# Designing a minibinder against TsaE

The target is the tRNA threonylcarbamoyladenosine biosynthesis protein TsaE, from the Terrabacteria group.

Target sequence: MGISYASASVEETQRLAALLAPALEEGDVLLLTGDLGAGKTHFAQGLAAALGIREVPTSPTFTLMSSYEGGRLPLYHFDLYRLDDAGELDDIDYFATIEGDGVSVVEWADKFCEACPEDHLLLDFSVRSDGVREIVITSAGLRGEALLEGLAQRL

Starting binder sequence: NKKSEEELEFMFLRFMADLEEDMETLISIIENGDPNSKETQEKIAQVLVAMIKLYIGYVEFLAQ

Here is the predicted structure of the unmutated complex.
Amino acid sequence: MGISYASASVEETQRLAALLAPALEEGDVLLLTGDLGAGKTHFAQGLAAALGIREVPTSPTFTLMSSYEGGRLPLYHFDLYRLDDAGELDDIDYFATIEGDGVSVVEWADKFCEACPEDHLLLDFSVRSDGVREIVITSAGLRGEALLEGLAQRL
Amino acid sequence: NKKSEEELEFMFLRFMADLEEDMETLISIIENGDPNSKETQEKIAQVLVAMIKLYIGYVEFLAQ
């Protein structure tokens, strides 16, 4: 089903990413949804750091995709909001990238059903009235279920 | 290809949220890093470049 993680700080959000990172393998996809400013970028930063990447992720709202290398796996960070149709996914090499040699973090993937791979983790970020960030994590497919189960054991 | 008022407002909010996150990131690097370290200096430069690209990307979005 799913798990919920409450985060009161950037460090706690980044710790969630650090707990997940050791289980990640080539071709894994993480879908990020939820409130603006709720910690999606900080999660990506924690993931990059846990993978050993020196560069610090920043939001790809206007660049559509950013790649971060130098760690255990490449990290690809997508934002699909500004794409007009699913045909444009090929223009940015989306499928070749997410099926390739790294881990992909994808915002706005639900804009196009074609952009949501069968296997994934979905992280939904929200801000509670007390300011605490709530991250609800669900899975799809056998690989996603394995990632979620492993993460739940480490919490 | 004219953008709706709703799209313009949402993309402004995204730009502001992204800028705030980049500023928080920069502050964190400065406060937690060794200012004489090449690694810290490179991260500061990298985030500053990202902030400039964010501004340029937003301006280009508005011009479309």

All structures and effects on binding described here are computed, and none has been tested by experiment.

## Helix 1 and the target's R54–F62 loop

Design 1 changes the binder's F to W at position 15, E to L at 24, T to V at 25 and E to A at 39. Predicted binding is much weaker than for the starting sequence, which remains the baseline. Binder E24 and T25 hydrogen bond to target H42 and Q45, respectively, whereas L and V can only rest against them. Binder A39 hardly reaches target R54, while W15 still meets target F62. Losing the polar contacts may be costly, but the mutations are not tested separately.

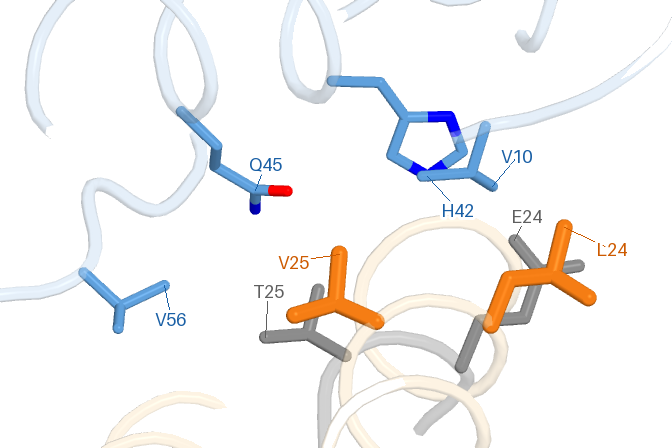
T to V at position 25 and E to L at 24 near target H42 and Q45, with old side chains gray, new ones orange and target residues blue. Each close-up shows one of several predicted models, with close polar atoms joined by dashes; only those that persist from model to model count as bonds in the text.

Design 2 makes L to I at position 13, F to Y at 15 and K to P at 43. Computed binding goes down, and the mutations are dropped. Binder I13 fits more closely against target L36, but Y15 only grazes target F62, and P43 does the same at target V56. Proline lacks the backbone NH that a helix needs, so it may distort helix 2. Consistent with this, nearby binder E39 leaves target R54.

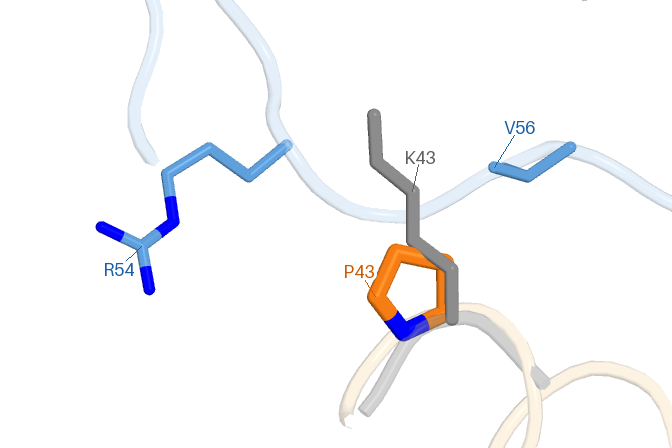
K to P at position 43, with target R54 and V56.

Design 3 has a single mutation, D to L at position 22, which is predicted to strengthen binding. Both side chains lie against target T58, but leucine can cover the threonine's methyl group without burying a charge, a plausible advantage. Next door, binder E21 gains contact with target G37 and hydrogen bonds to target G39 and H42. Binder D18 lets go of target S59, and binder E39 of target R54. This design becomes the baseline.

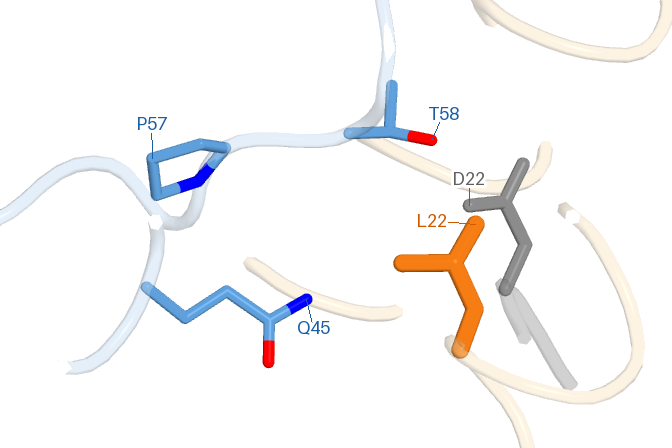
D to L at position 22, with target Q45, P57 and T58.

Design 4 adds E to R at position 31, Q to F at 46 and F to Y at 61. The calculation favors the set, and it is carried forward. Binder Q46 touches target E55 and V56, and the phenyl ring extends that coverage to target R54. Binder Y61 keeps its predecessor's contacts with target F62 and R82, position 31 has no lasting partner before or after, and binder R14 picks up target Y81. Broader packing could explain the gain, although no mutation is isolated.

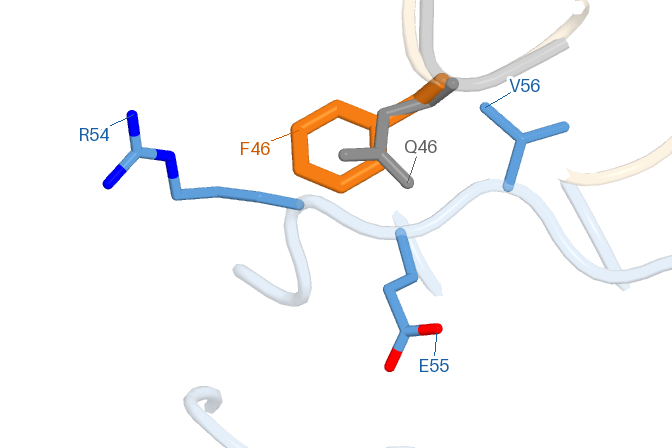
Q to F at position 46, with target R54, E55 and V56.

## The polar patch around target T41

Design 5 makes D to E at position 18, K to Q at 43 and V to K at 49. Predicted binding is about the same, so the baseline stays. The longer binder E18 trades a hydrogen bond to target T61 for bonds to target T41, T58 and the S59 backbone. Meanwhile, binder E21 loses its bond to the side chain of target T41, so the effects may cancel. Binder positions 43 and 49 have little or no contact in either form.

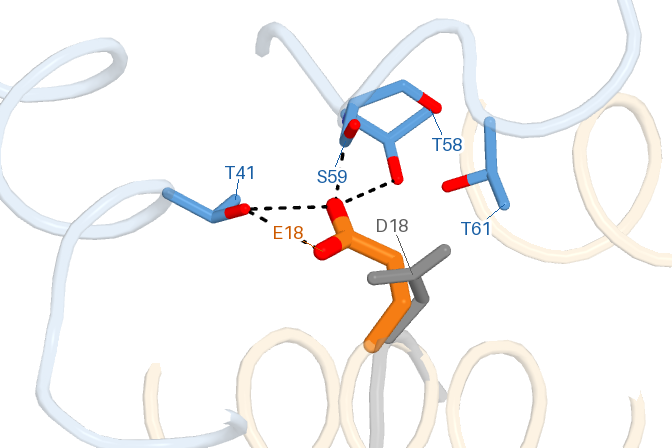
D to E at position 18, with target T41, T58, S59 and T61.

Design 6 combines E to K at position 21, L to V at 22 and Y to F at 58. It is strongly disfavored by the calculation, which cannot place the binder reliably. In the baseline, binder E21 hydrogen bonds to the backbone of target G37, G39 and T41. Backbone NH groups make a good nest for a carboxylate and a poor one for lysine. Charge reversal is therefore the main suspect, although the other mutations alter the partners of target T58 and F62.

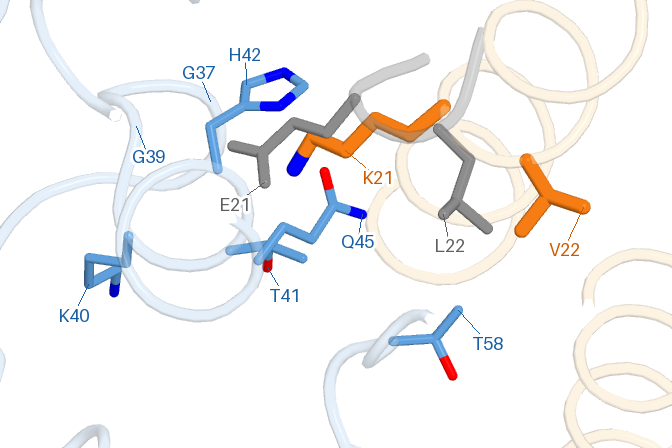
E to K at position 21 and L to V at 22, with target G37, G39, T41 and T58.

Design 7 tests D to E at position 18 alone, and computed binding is essentially unchanged. Binder E18 again bonds to target T41 and the S59 backbone, while binder E21 again loses a bond to T41. The new carboxylate also lies near the like charge of target E107. Added hydrogen bonds need not help when a neighbor gives one up. The baseline keeps D18.

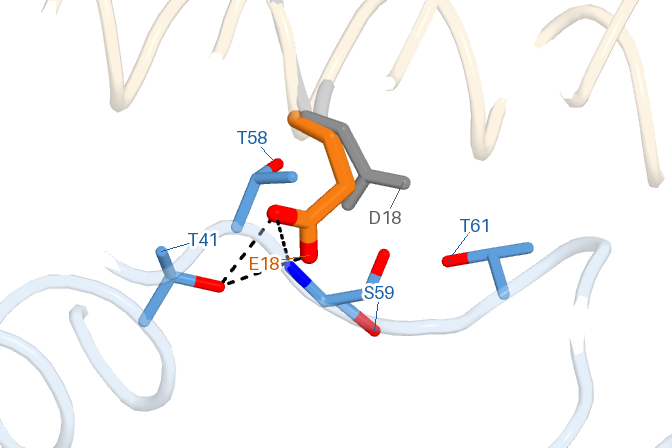
D to E at position 18 on its own, with target T41, T58, S59 and T61.

## The binder's periphery

Design 8, I to T at position 56, is computed to be neutral and is not kept. Neither side chain stays in contact with the target, which probably explains why a smaller, more polar residue is tolerated.

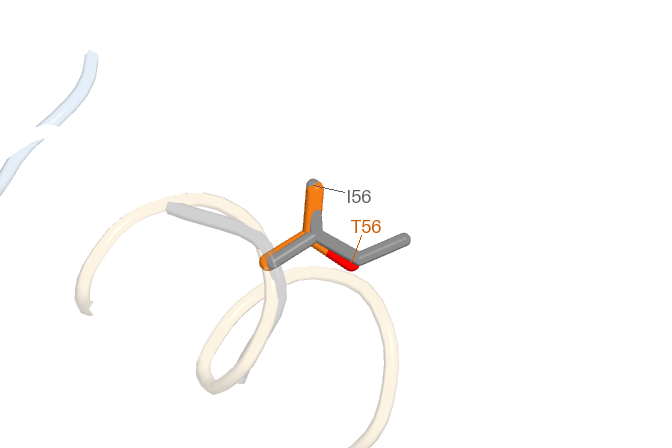
I to T at position 56, with no target residue near enough to show.

Design 9, N to K at position 1, also leaves predicted binding level with the baseline and is set aside. Binder N1 has no regular partner, whereas K1 forms a salt bridge with target D84. An ion pair on a flexible chain end may be worth little, since water competes for both charges.

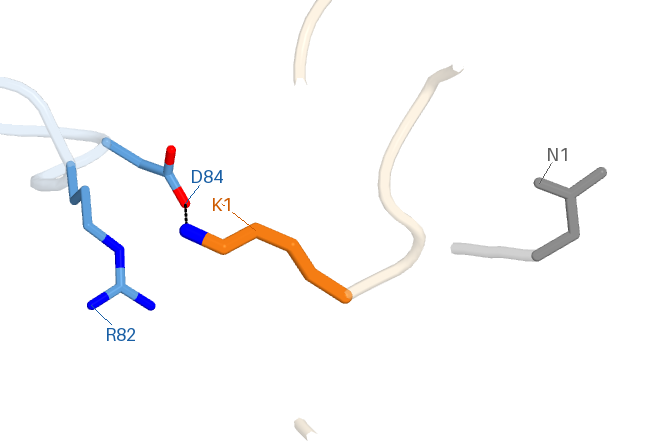
N to K at position 1 near target R82 and D84, with the old binder laid onto the new pose.

## The surfaces around target Y81, F62 and V56

Design 10 makes R to L at position 14, F to Q at 46 and Y to Q at 61. Computed binding falls sharply. Binder L14 still touches target T61 and Y81, but loses target L36 and cannot replace the salt bridge to target D79. Binder Q46 gives up target R54 and bonds to the V56 backbone, while binder Q61 trades packing against target R82 for a hydrogen bond. Binder M11 and F15 also come away from target F62. The new bonds apparently cannot repay the lost charge pair and packing.

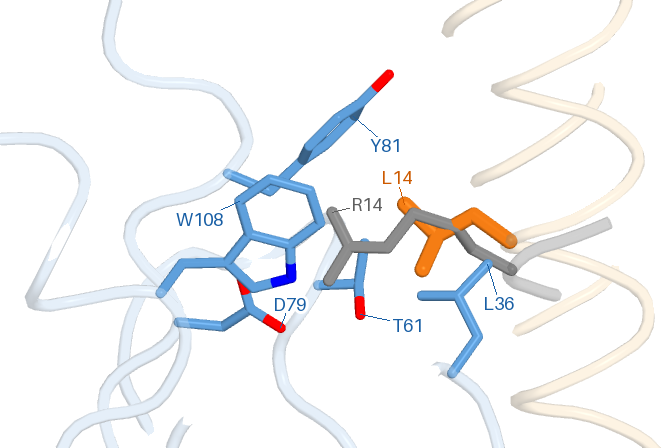
R to L at position 14, with target L36, T61, D79 and Y81.

Design 11, F to L at position 46, makes no clear difference to predicted binding, and F46 stays. Leucine only brushes target R54 and V56, where the ring covers both as well as E55. That coverage thus seems dispensable, a warning against crediting it for the gain in design 4.

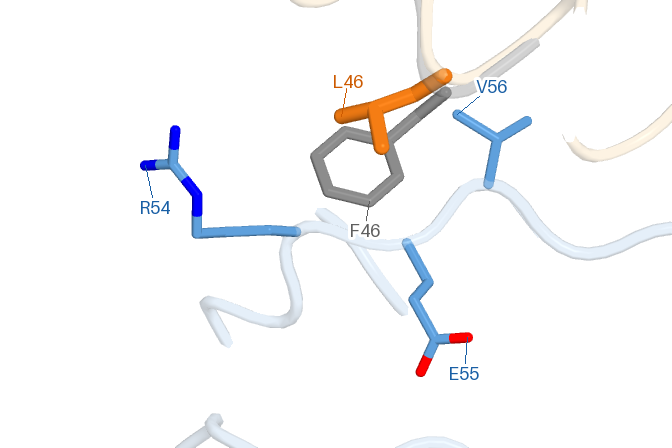
F to L at position 46, with target R54, E55 and V56.

Design 12 brings F to M at position 15, E to P at 24 and Y to A at 58. Together they are predicted to weaken binding greatly. Each keeps its partner: target F62 for binder M15 and A58, and target H42 for binder P24. Elsewhere, however, binder L22, S28 and N32 lose contacts with target T58, V10 and E11, respectively. Proline may bend helix 1, and replacing the aromatic rings may leave target F62 less well covered.

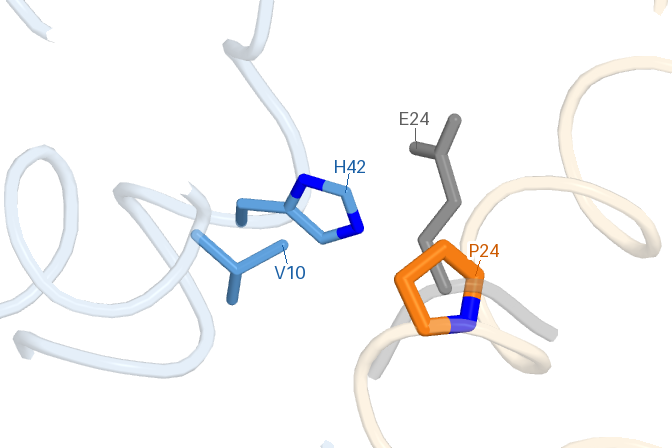
E to P at position 24, with target V10 and H42.

Design 13 makes F to P at position 10, K to F at 43, L to F at 54 and Y to F at 58. The set is computed to be highly unfavorable. Binder F43 improves contact with target V56, and binder F54 reaches target T58 while sharing target F62 with binder F58. Binder P10, though, retains little of the old ring's contact with target Y81. Losing that ring and putting proline in a helix may outweigh the added packing.

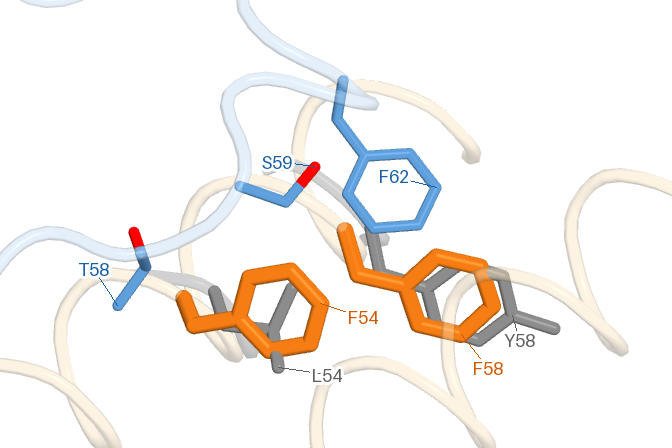
L to F at position 54 and Y to F at 58, with target T58, S59 and F62.

## The center of the interface and its flanks

Design 14 changes M to R at position 11, F to M at 15, E to L at 21 and L to R at 22. Predicted binding is far weaker, and the modeled complex is too uncertain to read new contacts from. The old ones suggest reasons. Leucine cannot reproduce binder E21's side-chain bonds to the target backbone. The arginines also introduce charge where binder M11 meets target F62, Y81 and R82, and where binder L22 meets target T58.

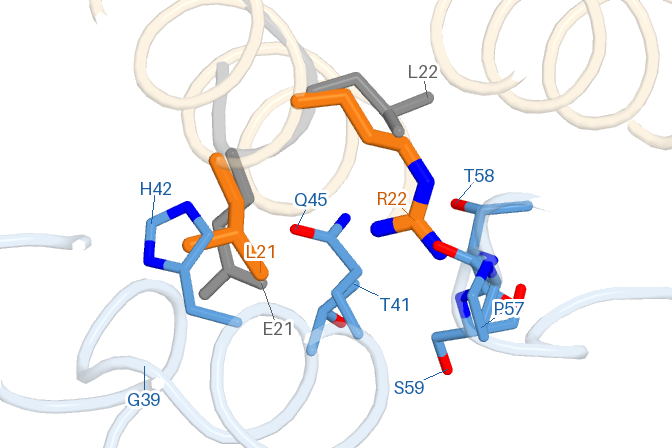
E to L at position 21 and L to R at 22 near target G39, T41 and T58, with the variant laid onto the earlier pose.

Design 15 combines N to K at position 1, K to P at 3, D to E at 18 and L to N at 54. Computed binding goes up, making this the baseline. Binder E18 leaves target T61 for T41, T58 and S59, as in design 5, and binder A17 meets target L36. Binder N54 only skims target T58 and F62, whereas leucine sits against F62. Positions 1 and 3 make no persistent contact, and this proline lies in a loop. Since K1 and E18 are each neutral alone, the gain may come from P3, N54 or the combination. The contacts do not settle it.

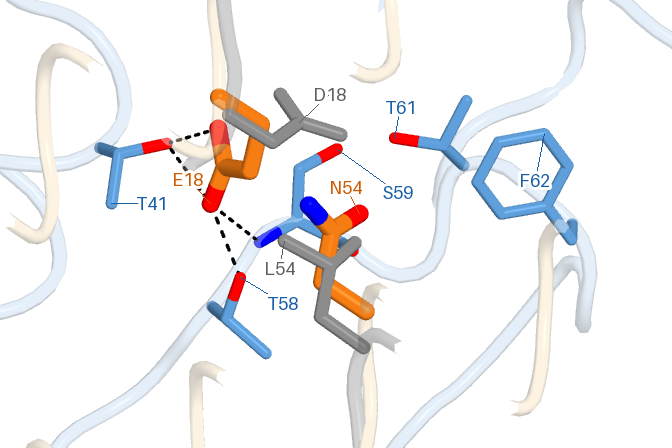
D to E at position 18 and L to N at 54, with target T41, T58, S59 and F62.

Design 16 makes S to N at position 28, Y to V at 58 and Y to M at 61, and the calculation disfavors it. Binder N28 touches target E11 but lacks serine's hydrogen bond to it and its contact with target V10. Binder V58 and M61 still meet target F62, but M61 misses target R82, and binder F15 slips off F62. Either the lost bond or the loss of aromatic cover could be responsible.

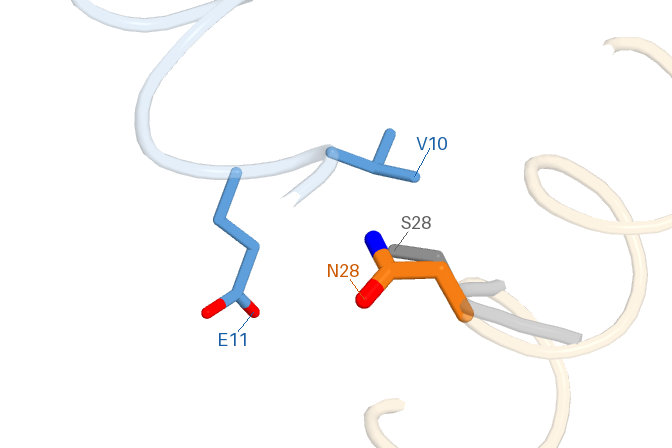
S to N at position 28, with target V10 and E11.

Design 17, E to R at position 18, is predicted to weaken binding. Arginine rests against target S59 but makes none of glutamate's hydrogen bonds to target T41, T58 and the S59 backbone. Binder F10 and R14 also lose target L36. As D and E perform alike here, the site seems to prefer an acid to a long, positive side chain.

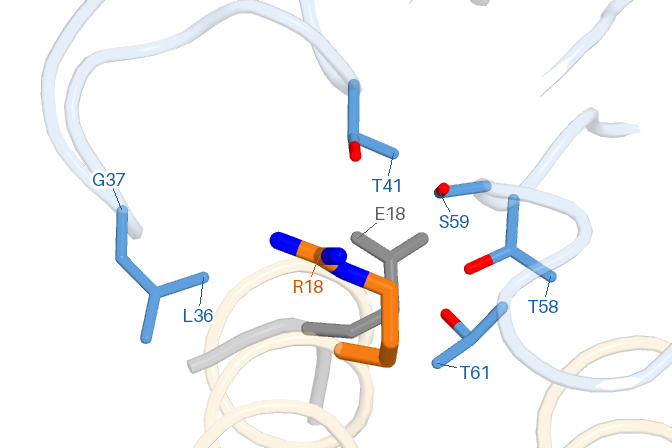
E to R at position 18, with target L36, T41, T58 and S59.

Design 18 makes E to Y at position 24, F to V at 46 and V to F at 47. Computed binding drops steeply. Binder Y24 has only a loose hold on target H42, and binder V46 retains just target V56. The bulkier binder F47 keeps target V56 and adds Q45, while binder E18 loses its bond to target T58 and binder S28 leaves target V10. Since reduced contact at position 46 is tolerated in design 11, the new rings may be disturbing the fit of helix 1.

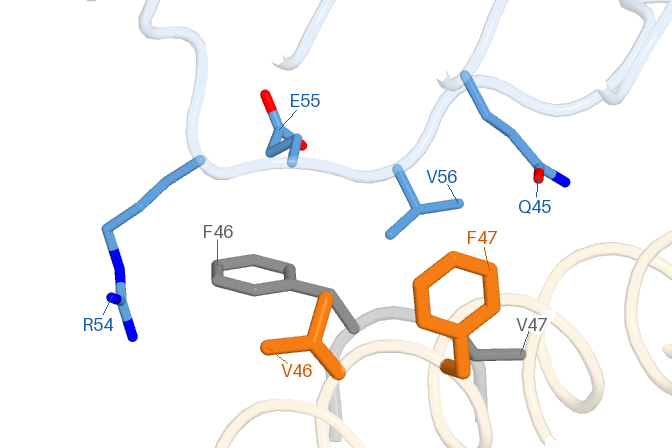
F to V at position 46 and V to F at 47, with target Q45, R54, E55 and V56.

## The interface as a whole

Design 15 is the best overall, with a confidently modeled interface and much stronger predicted binding than the start. It carries L22 from design 3, R31, F46 and Y61 from design 4, and its own K1, P3, E18 and N54.

Final binder sequence: KKPSEEELEFMFLRFMAELEELMETLISIIRNGDPNSKETQEKIAFVLVAMIKNYIGYVEYLAQ

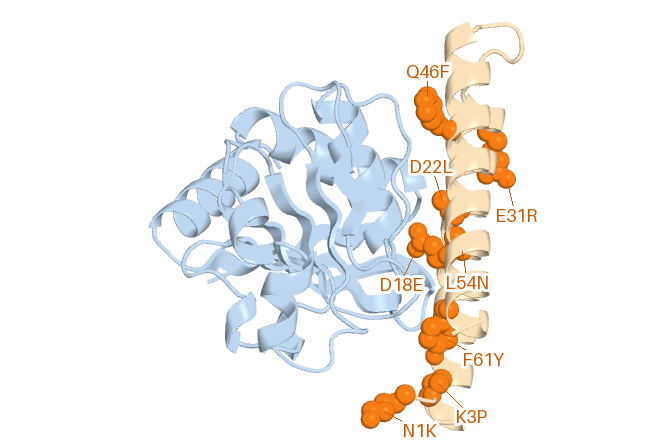
The final complex, with the target pale blue, the binder pale orange and side chains that differ from the start as orange spheres.

The predictions favor a helix 1 with well-placed polar groups: E21 against the backbone around target G39 and T41, an acid at position 18, and R14 paired with target D79. Binder T25 and S28 supply small hydrogen-bonding side chains for target Q45 and E11. Leucine at position 22, against target T58, is the only mutation computed to help on its own.

Around these, the favored designs keep large nonpolar or aromatic side chains: binder F10 and M11 by target Y81, and binder F15, Y58 and Y61 around target F62. Beside target V56, binder position 46 accepts F or L, with a compact V at 47.

The calculation disfavors arginine at position 18, as well as designs that replace E21 or R14, put proline within a helix, or strip the aromatic rings from around target F62, although these latter lessons come from grouped mutations. Extra contacts alone do not reliably raise predicted binding.